Reading an antibody interface with a DUF2283 protein

Target, a DUF2283 domain-containing protein from Chloroflexota: MKIKHDKKADAIYIYLNNKSYAYGKDLDDERRIDYAVDNIPVGIELLNVSKGVKIEGLPLVEEIADALESRGIKIYQLKPNS

Starting antibody Fv: VH: QVQLQQSDAELVKPGASVKISCKASGYTFTSNFIHWAKQKPEQGLEWIGYIYINIDSTKYNEKFKGKATLTADKSSSTAYMQLNSLTSEDSAVYFCKRGSSPHWGQGTTLTVSS VL: DIQMTQSPASLSVSVGETVTITCRASENALGMVAWYQQKQGKSPQLLVYAASSLADGVPSRFSGSGSGTQYSLKINSLQSEDFGSYYCQHYWDGVWTFGGGTRLEIK

This is the structural model for those sequences.
């Protein structure tokens, strides 16, 4: 896993593996998962990261949370639906 | 040198509760996902849930909601699982696992017997 | 929640044979599948993650493959230390689902 933090854009991109990008899907306005042609996740785009990152719904959430915290980035989860 | 040390085997009566511990050592406690799994004798593994210690967030397998309660003490690097209203179906080996690494606890055997 | 159906439940084989164990996911697992080996009385040990990535220190005779709903673990040229139980696992958003397991025994 490789992480690229663009502080000017307040954005992080996470490379999950070396597979080629084929398409992306938004989780919400601040988070996108990128996929290879075989539908395996290859990357994650995170926006507005200085305000905290929502980790709910991410692949490899434990590795991502560890990496974000080690960079001093605040993380949170959505409240459960009861 | 990374270790997850679980508490000793327990022999308990039906209807009681038990609290199993999982103490992390040998590393800086920076990844705080601790998962728990159940394995009945000669049977497969069942995921119970996890606790993410940094924000005190839990997620449970629906089967174990009301049965298991996951907590942690950040200052002692220890995760806990409490099992309530014990029956013979709760007799199993219980494992903890550090989420972002290959490290498993050694297992804690629970025997529920009258 | 996604379900993982693992087969066979048990297998009796000789040293030197090639073994394939399969898991079927109830929906697209998106390659987020791991394989574990468990020796009797021991904790599980990771063999494969992300469908086909070999964990550190795992012998190259182990390999994982698959996509979508179908995943496999292959053991080439079985060694005596390979006997034990094997489990597939799907993982996403911190949620785990294990397959029912495969017990691999000496013939």

The target site combines a helical face bearing Glu62, Asp66 and Glu69, a loop from Ile55 to Leu60, and a patch around Tyr35 and Pro41. Antibody residues are marked VH or VL and numbered sequentially along each chain; unmarked residues are the target's. All structures and binding effects here are computed, not measured, and may be mistaken.

1. VH p.Ser57Gly comes with VL p.Asp93Tyr. VH Ser57 grazes Gln77, while VL Asp93 lies against Glu56, despite their like charges, and hydrogen-bonds to the backbone of Gly57 and Leu58. The pair's predicted affinity trails that of the running best, our starting design. VL Tyr93 rests on Leu58 and Pro59, but the backbone bonds go, as does one from VL Trp92 to Gly57. Losing them probably costs more than removing the repulsion gains, though either swap could contribute.

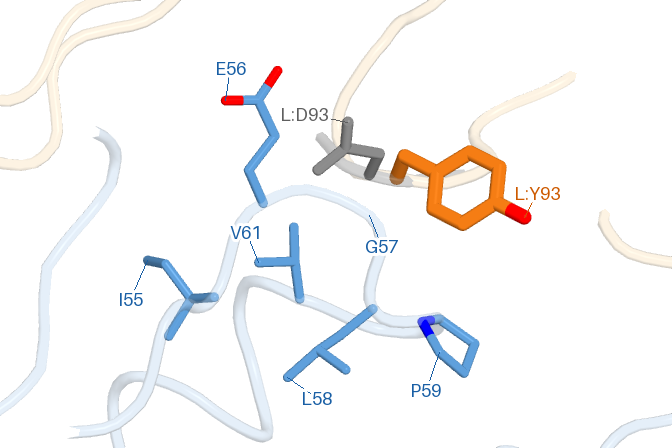
VL p.Asp93Tyr beside target Glu56 to Pro59, with the old side chain gray, the new one orange and target residues blue. Only one of the repeated predictions is pictured each time, with dashes for its possible hydrogen bonds; the description keeps to bonds found in a majority of the models.

2. Next are VH p.Ser31Asp and VH p.Gly99Tyr, where the serine touches Asp66 and the glycine skims Glu62. As a result of these swaps, much predicted affinity is lost. No reliable binding arrangement emerges. Added negative charge and bulk beside an acidic helix are both plausible causes.

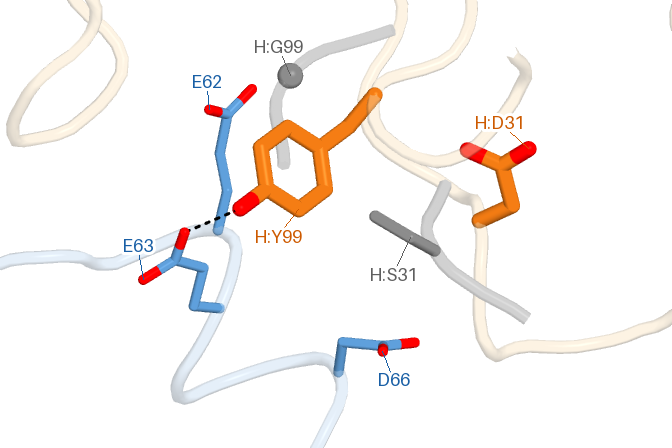
VH p.Gly99Tyr and p.Ser31Asp with target Glu62, Glu63 and Asp66.

3. VL p.Asp93Ile alone replaces the aspartate bonded to the Gly57 and Leu58 backbone. Here the consequence is that modelled binding worsens sharply. The complex cannot be placed with confidence, and I suspect a branched, nonpolar side chain fits poorly against that polar backbone.

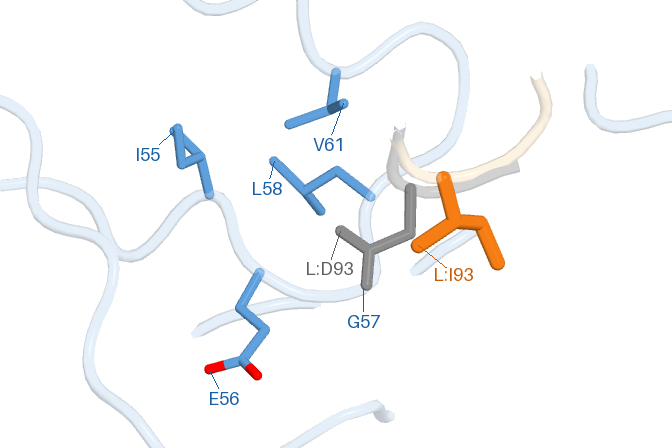
VL p.Asp93Ile near target Glu56, Gly57 and Leu58.

4. VH p.Tyr50Ile replaces a tyrosine hydrogen-bonded to Gln77. The swap probably impairs binding severely, according to the prediction. The docking is uncertain; isoleucine offers neither the hydroxyl nor the ring, and either could matter.

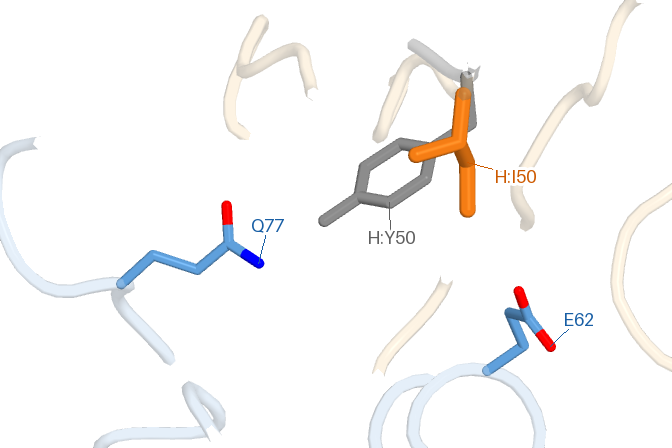
VH p.Tyr50Ile, overlaid on the earlier design's pose, with target Glu62 and Gln77.

5. This mutant combines VH p.Phe33His, p.Ser57Ile and p.Ser100Ile with VL p.Asp93Gln. VH Phe33 contacts Glu62 and Ala65, VH Ser57 brushes Gln77, VH Ser100 meets Glu62, and VL Asp93 holds the loop backbone. Looking at the set, the computed verdict is strongly unfavorable. With no trustworthy structure and so many changes, no single swap can be blamed.

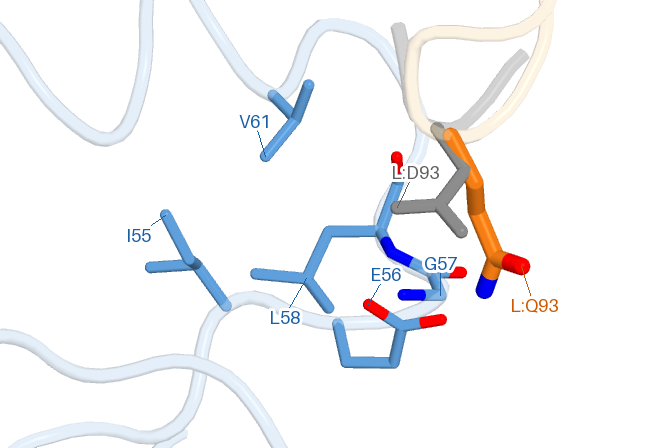
VL p.Asp93Gln, overlaid on the earlier design's pose, near target Glu56 to Leu58.

6. VH p.Ser57Lys lengthens a residue that only just reaches Gln77. The predicted affinity it confers exceeds that of the running best, so it is carried forward. VH Lys57 forms a salt bridge with Glu56 and lies against Gln77, while VL Met32 picks up Leu60. Both reach and positive charge seem useful here.

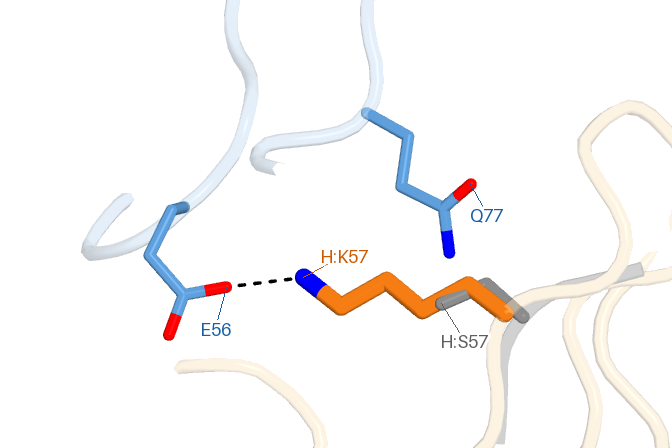
VH p.Ser57Lys with target Glu56 and Gln77.

7. VH p.Asn54His joins VL p.Leu30Pro, p.Gly31Arg and p.Asp93Asn. The original residues respectively hydrogen-bond to Glu69, contact Asn39, graze Ile40 and bind the Gly57 and Leu58 backbone. As a result of the swaps, predicted affinity falls steeply. No dependable pose is found. Proline might distort CDR-L1, but the individual effects cannot be separated.

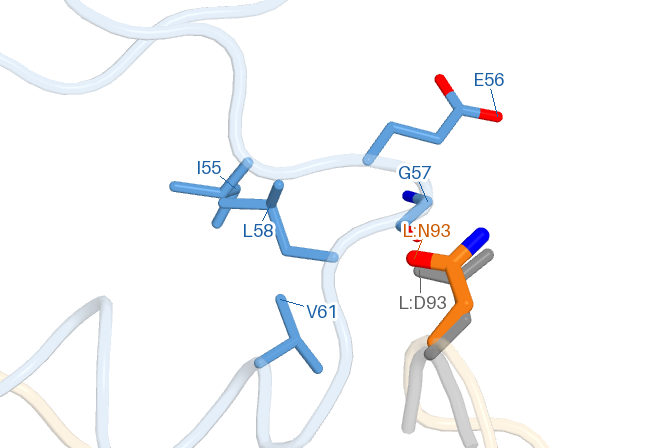
VL p.Asp93Asn beside target Glu56, Gly57 and Leu58.

8. VL p.Leu30Phe changes a leucine resting on Asn39. The consequence for modelled binding is an improvement, and this becomes the running best. VL Phe30 keeps Asn39 and adds Tyr35, suggesting that a broad aromatic face covers this patch better. The gain comes even though VH Lys57 loses its salt bridge in this model.

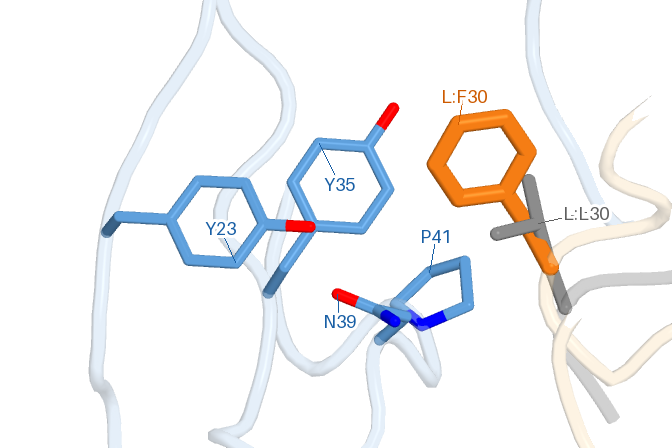
VL p.Leu30Phe among target Tyr23, Tyr35, Asn39 and Pro41.

9. VH p.Gly99Tyr now appears alone, at the glycine skimming Glu62. Going by the prediction, it probably impairs binding. VH Tyr99 contacts Glu62, Glu63 and Asp66, hydrogen-bonding to the Glu62 backbone and to Asp66, while VH Ser100 loses its own bond to Asp66. The extra contacts don't explain the decline; perhaps CDR-H3 needs glycine's flexibility. The drop is milder than in mutant 2, hinting that VH Asp31 did harm there, although the backgrounds differ.

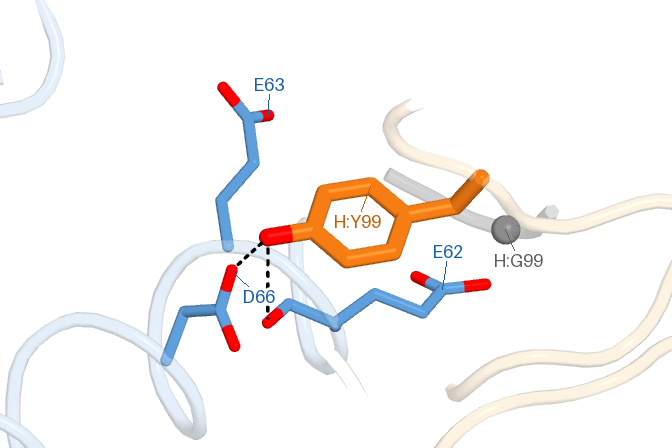
VH p.Gly99Tyr against target Glu62, Glu63 and Asp66.

10. VL p.Phe30Tyr and p.Gly31Met alter the ring on Tyr35 and Asn39 and the glycine just touching Ile40. For this pair, the computed verdict is favorable, and both are kept. VL Tyr30 retains the ring's contacts and hydrogen-bonds to Lys25. VL Met31 covers Asp38 and Ile40, and VL Met32 also gains Ile40. The new hydroxyl and the fuller packing could each be helping.

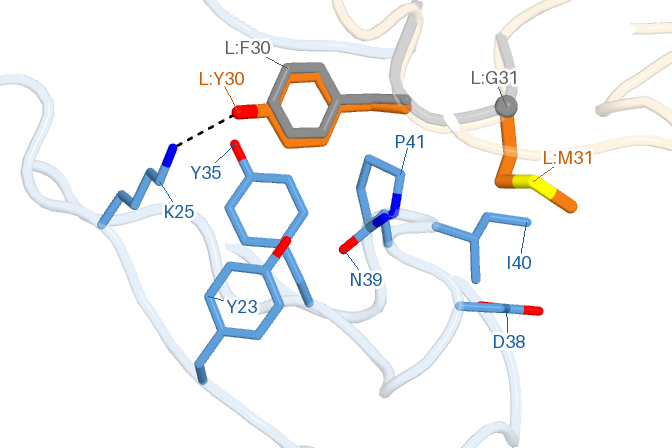
VL p.Phe30Tyr and p.Gly31Met with target Lys25, Tyr35 and Asp38 to Pro41.

11. VH p.Phe33Ala removes a ring now sitting on Val61, Glu62 and Ala65. The mutant's predicted affinity trails far behind that of the running best. Its placement is unreliable, presumably because alanine leaves a gap against the helix.

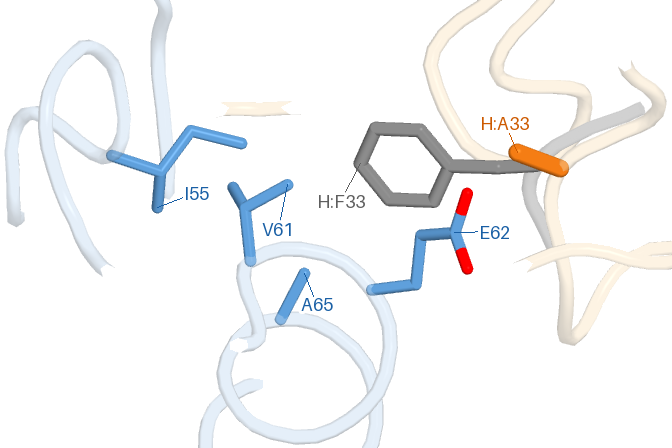
VH p.Phe33Ala with target Ile55, Val61, Glu62 and Ala65.

12. VL p.Val33Ile enlarges a residue with no persistent target contact. As a result, predicted affinity is neither appreciably gained nor lost, and the running best stands. The isoleucine also stays clear of the target, which likely explains the indifference.

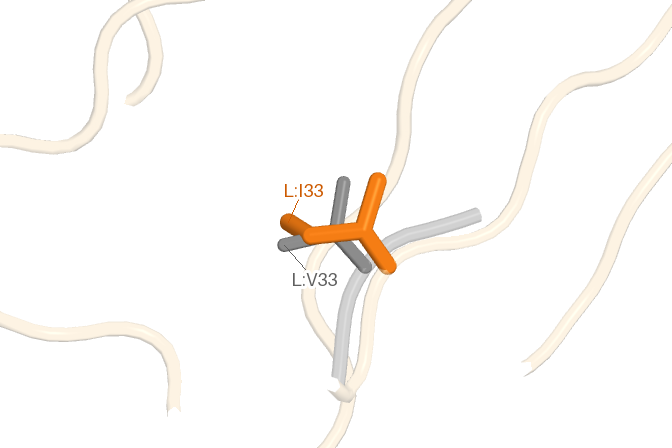
VL p.Val33Ile, with no target residue near enough to draw.

13. VH p.Phe33Tyr adds a hydroxyl to the ring on Val61, Glu62 and Ala65, while VL p.Gly94Ser changes a glycine brushing Val61 and Glu62. In consequence, modelled binding worsens greatly. No convincing complex results. This spot may lack room for extra polar groups, though neither swap is tested alone.

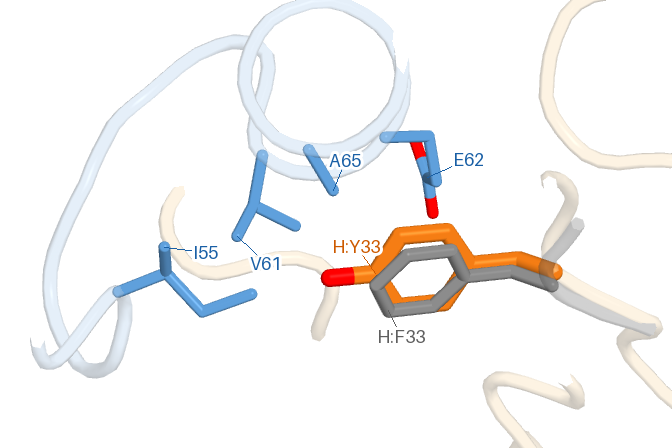
VH p.Phe33Tyr, overlaid on the earlier design's pose, near target Val61, Glu62 and Ala65.

14. VH p.Asn54Arg and p.Lys59Tyr replace the asparagine bonded to Glu69 and a lysine now scarcely touching Glu56. Together they probably weaken binding, as computed. VH Arg54 makes a salt bridge with Glu69 and VH Tyr59 reaches Asn81, but VH Tyr52 loses target Ile55 and Ala65. That lost packing may outweigh the new charge pair.

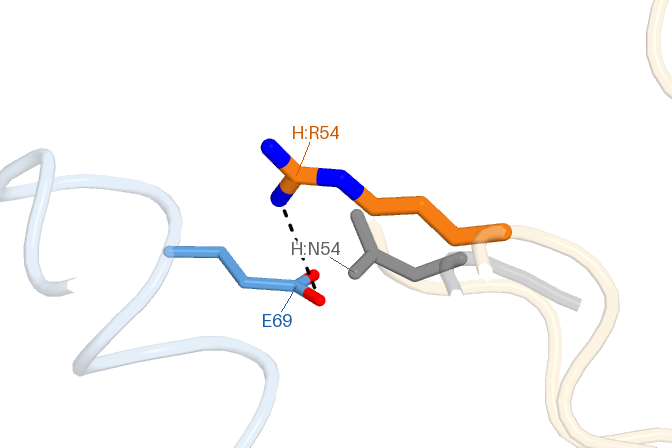
VH p.Asn54Arg beside target Glu69.

15. This mutant carries VH p.Phe29Ser, p.Ile53Arg, p.Lys57Ser and p.Ser100Gly. VH Phe29 and VH Ile53 have no stable target contact, VH Lys57 touches Gln77 and is again paired with Glu56, and VH Ser100 grazes Glu62 and Asp66. Looking at the combination, the predicted verdict is favorable, so all are kept. VH Ser29 and VH Arg53 make no lasting contact, VH Ser57 gives up the salt bridge, VH Gly100 skims Glu62 and Glu63, and VH Tyr50 regains its bond to Gln77. These contacts hardly explain the gain; loop shape or added positive charge near an acidic surface might.

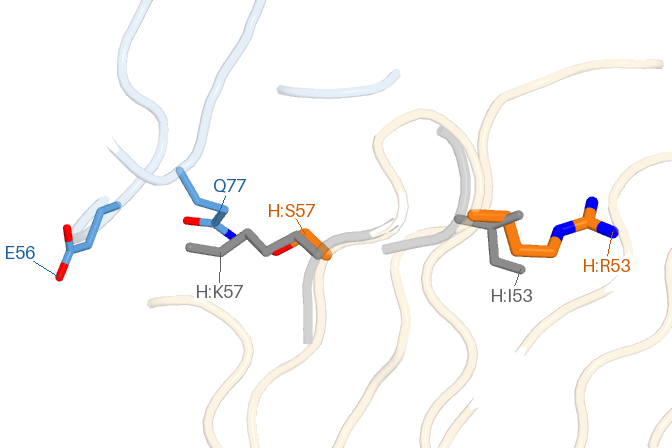
VH p.Lys57Ser and p.Ile53Arg with target Glu56 and Gln77.

Mutant 15 is the overall best, with a confidently modelled interface and far better predicted binding than the start. It carries VH p.Phe29Ser, p.Ile53Arg and p.Ser100Gly plus VL p.Leu30Tyr and p.Gly31Met, with VH position 57 back to serine.

Final design: VH: QVQLQQSDAELVKPGASVKISCKASGYTSTSNFIHWAKQKPEQGLEWIGYIYRNIDSTKYNEKFKGKATLTADKSSSTAYMQLNSLTSEDSAVYFCKRGGSPHWGQGTTLTVSS VL: DIQMTQSPASLSVSVGETVTITCRASENAYMMVAWYQQKQGKSPQLLVYAASSLADGVPSRFSGSGSGTQYSLKINSLQSEDFGSYYCQHYWDGVWTFGGGTRLEIK

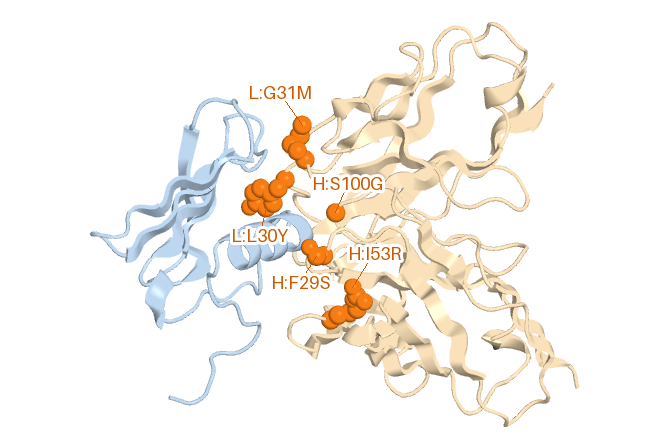
The final complex, with the target pale blue, the antibody pale orange and side chains that differ from the start as orange spheres.

So what does this target want? On the helix, the predictions favor VH Phe33 against Val61, Glu62 and Ala65, with hydrogen bonds from VH His35 to Glu62, VH Ser31 to Asp66, and VH Tyr52 and VH Asn54 to Glu69. They also favor keeping VH Tyr50 for Gln77, and VL Trp92 and VL Asp93 along the Gly57 loop's backbone. The clearest room for predicted gains is in CDR-L1: an aromatic at VL position 30 over Tyr35 and Asn39, best of all as tyrosine paired with VL Met31 on Ile40. Lysine at VH position 57 helps on its own but is dispensable.

The predictions argue against shrinking VH Phe33, trading VH Tyr50 or VL Asp93 for isoleucine, and putting a bulky ring at VH position 99. Treat any new salt bridge with caution if it costs existing packing.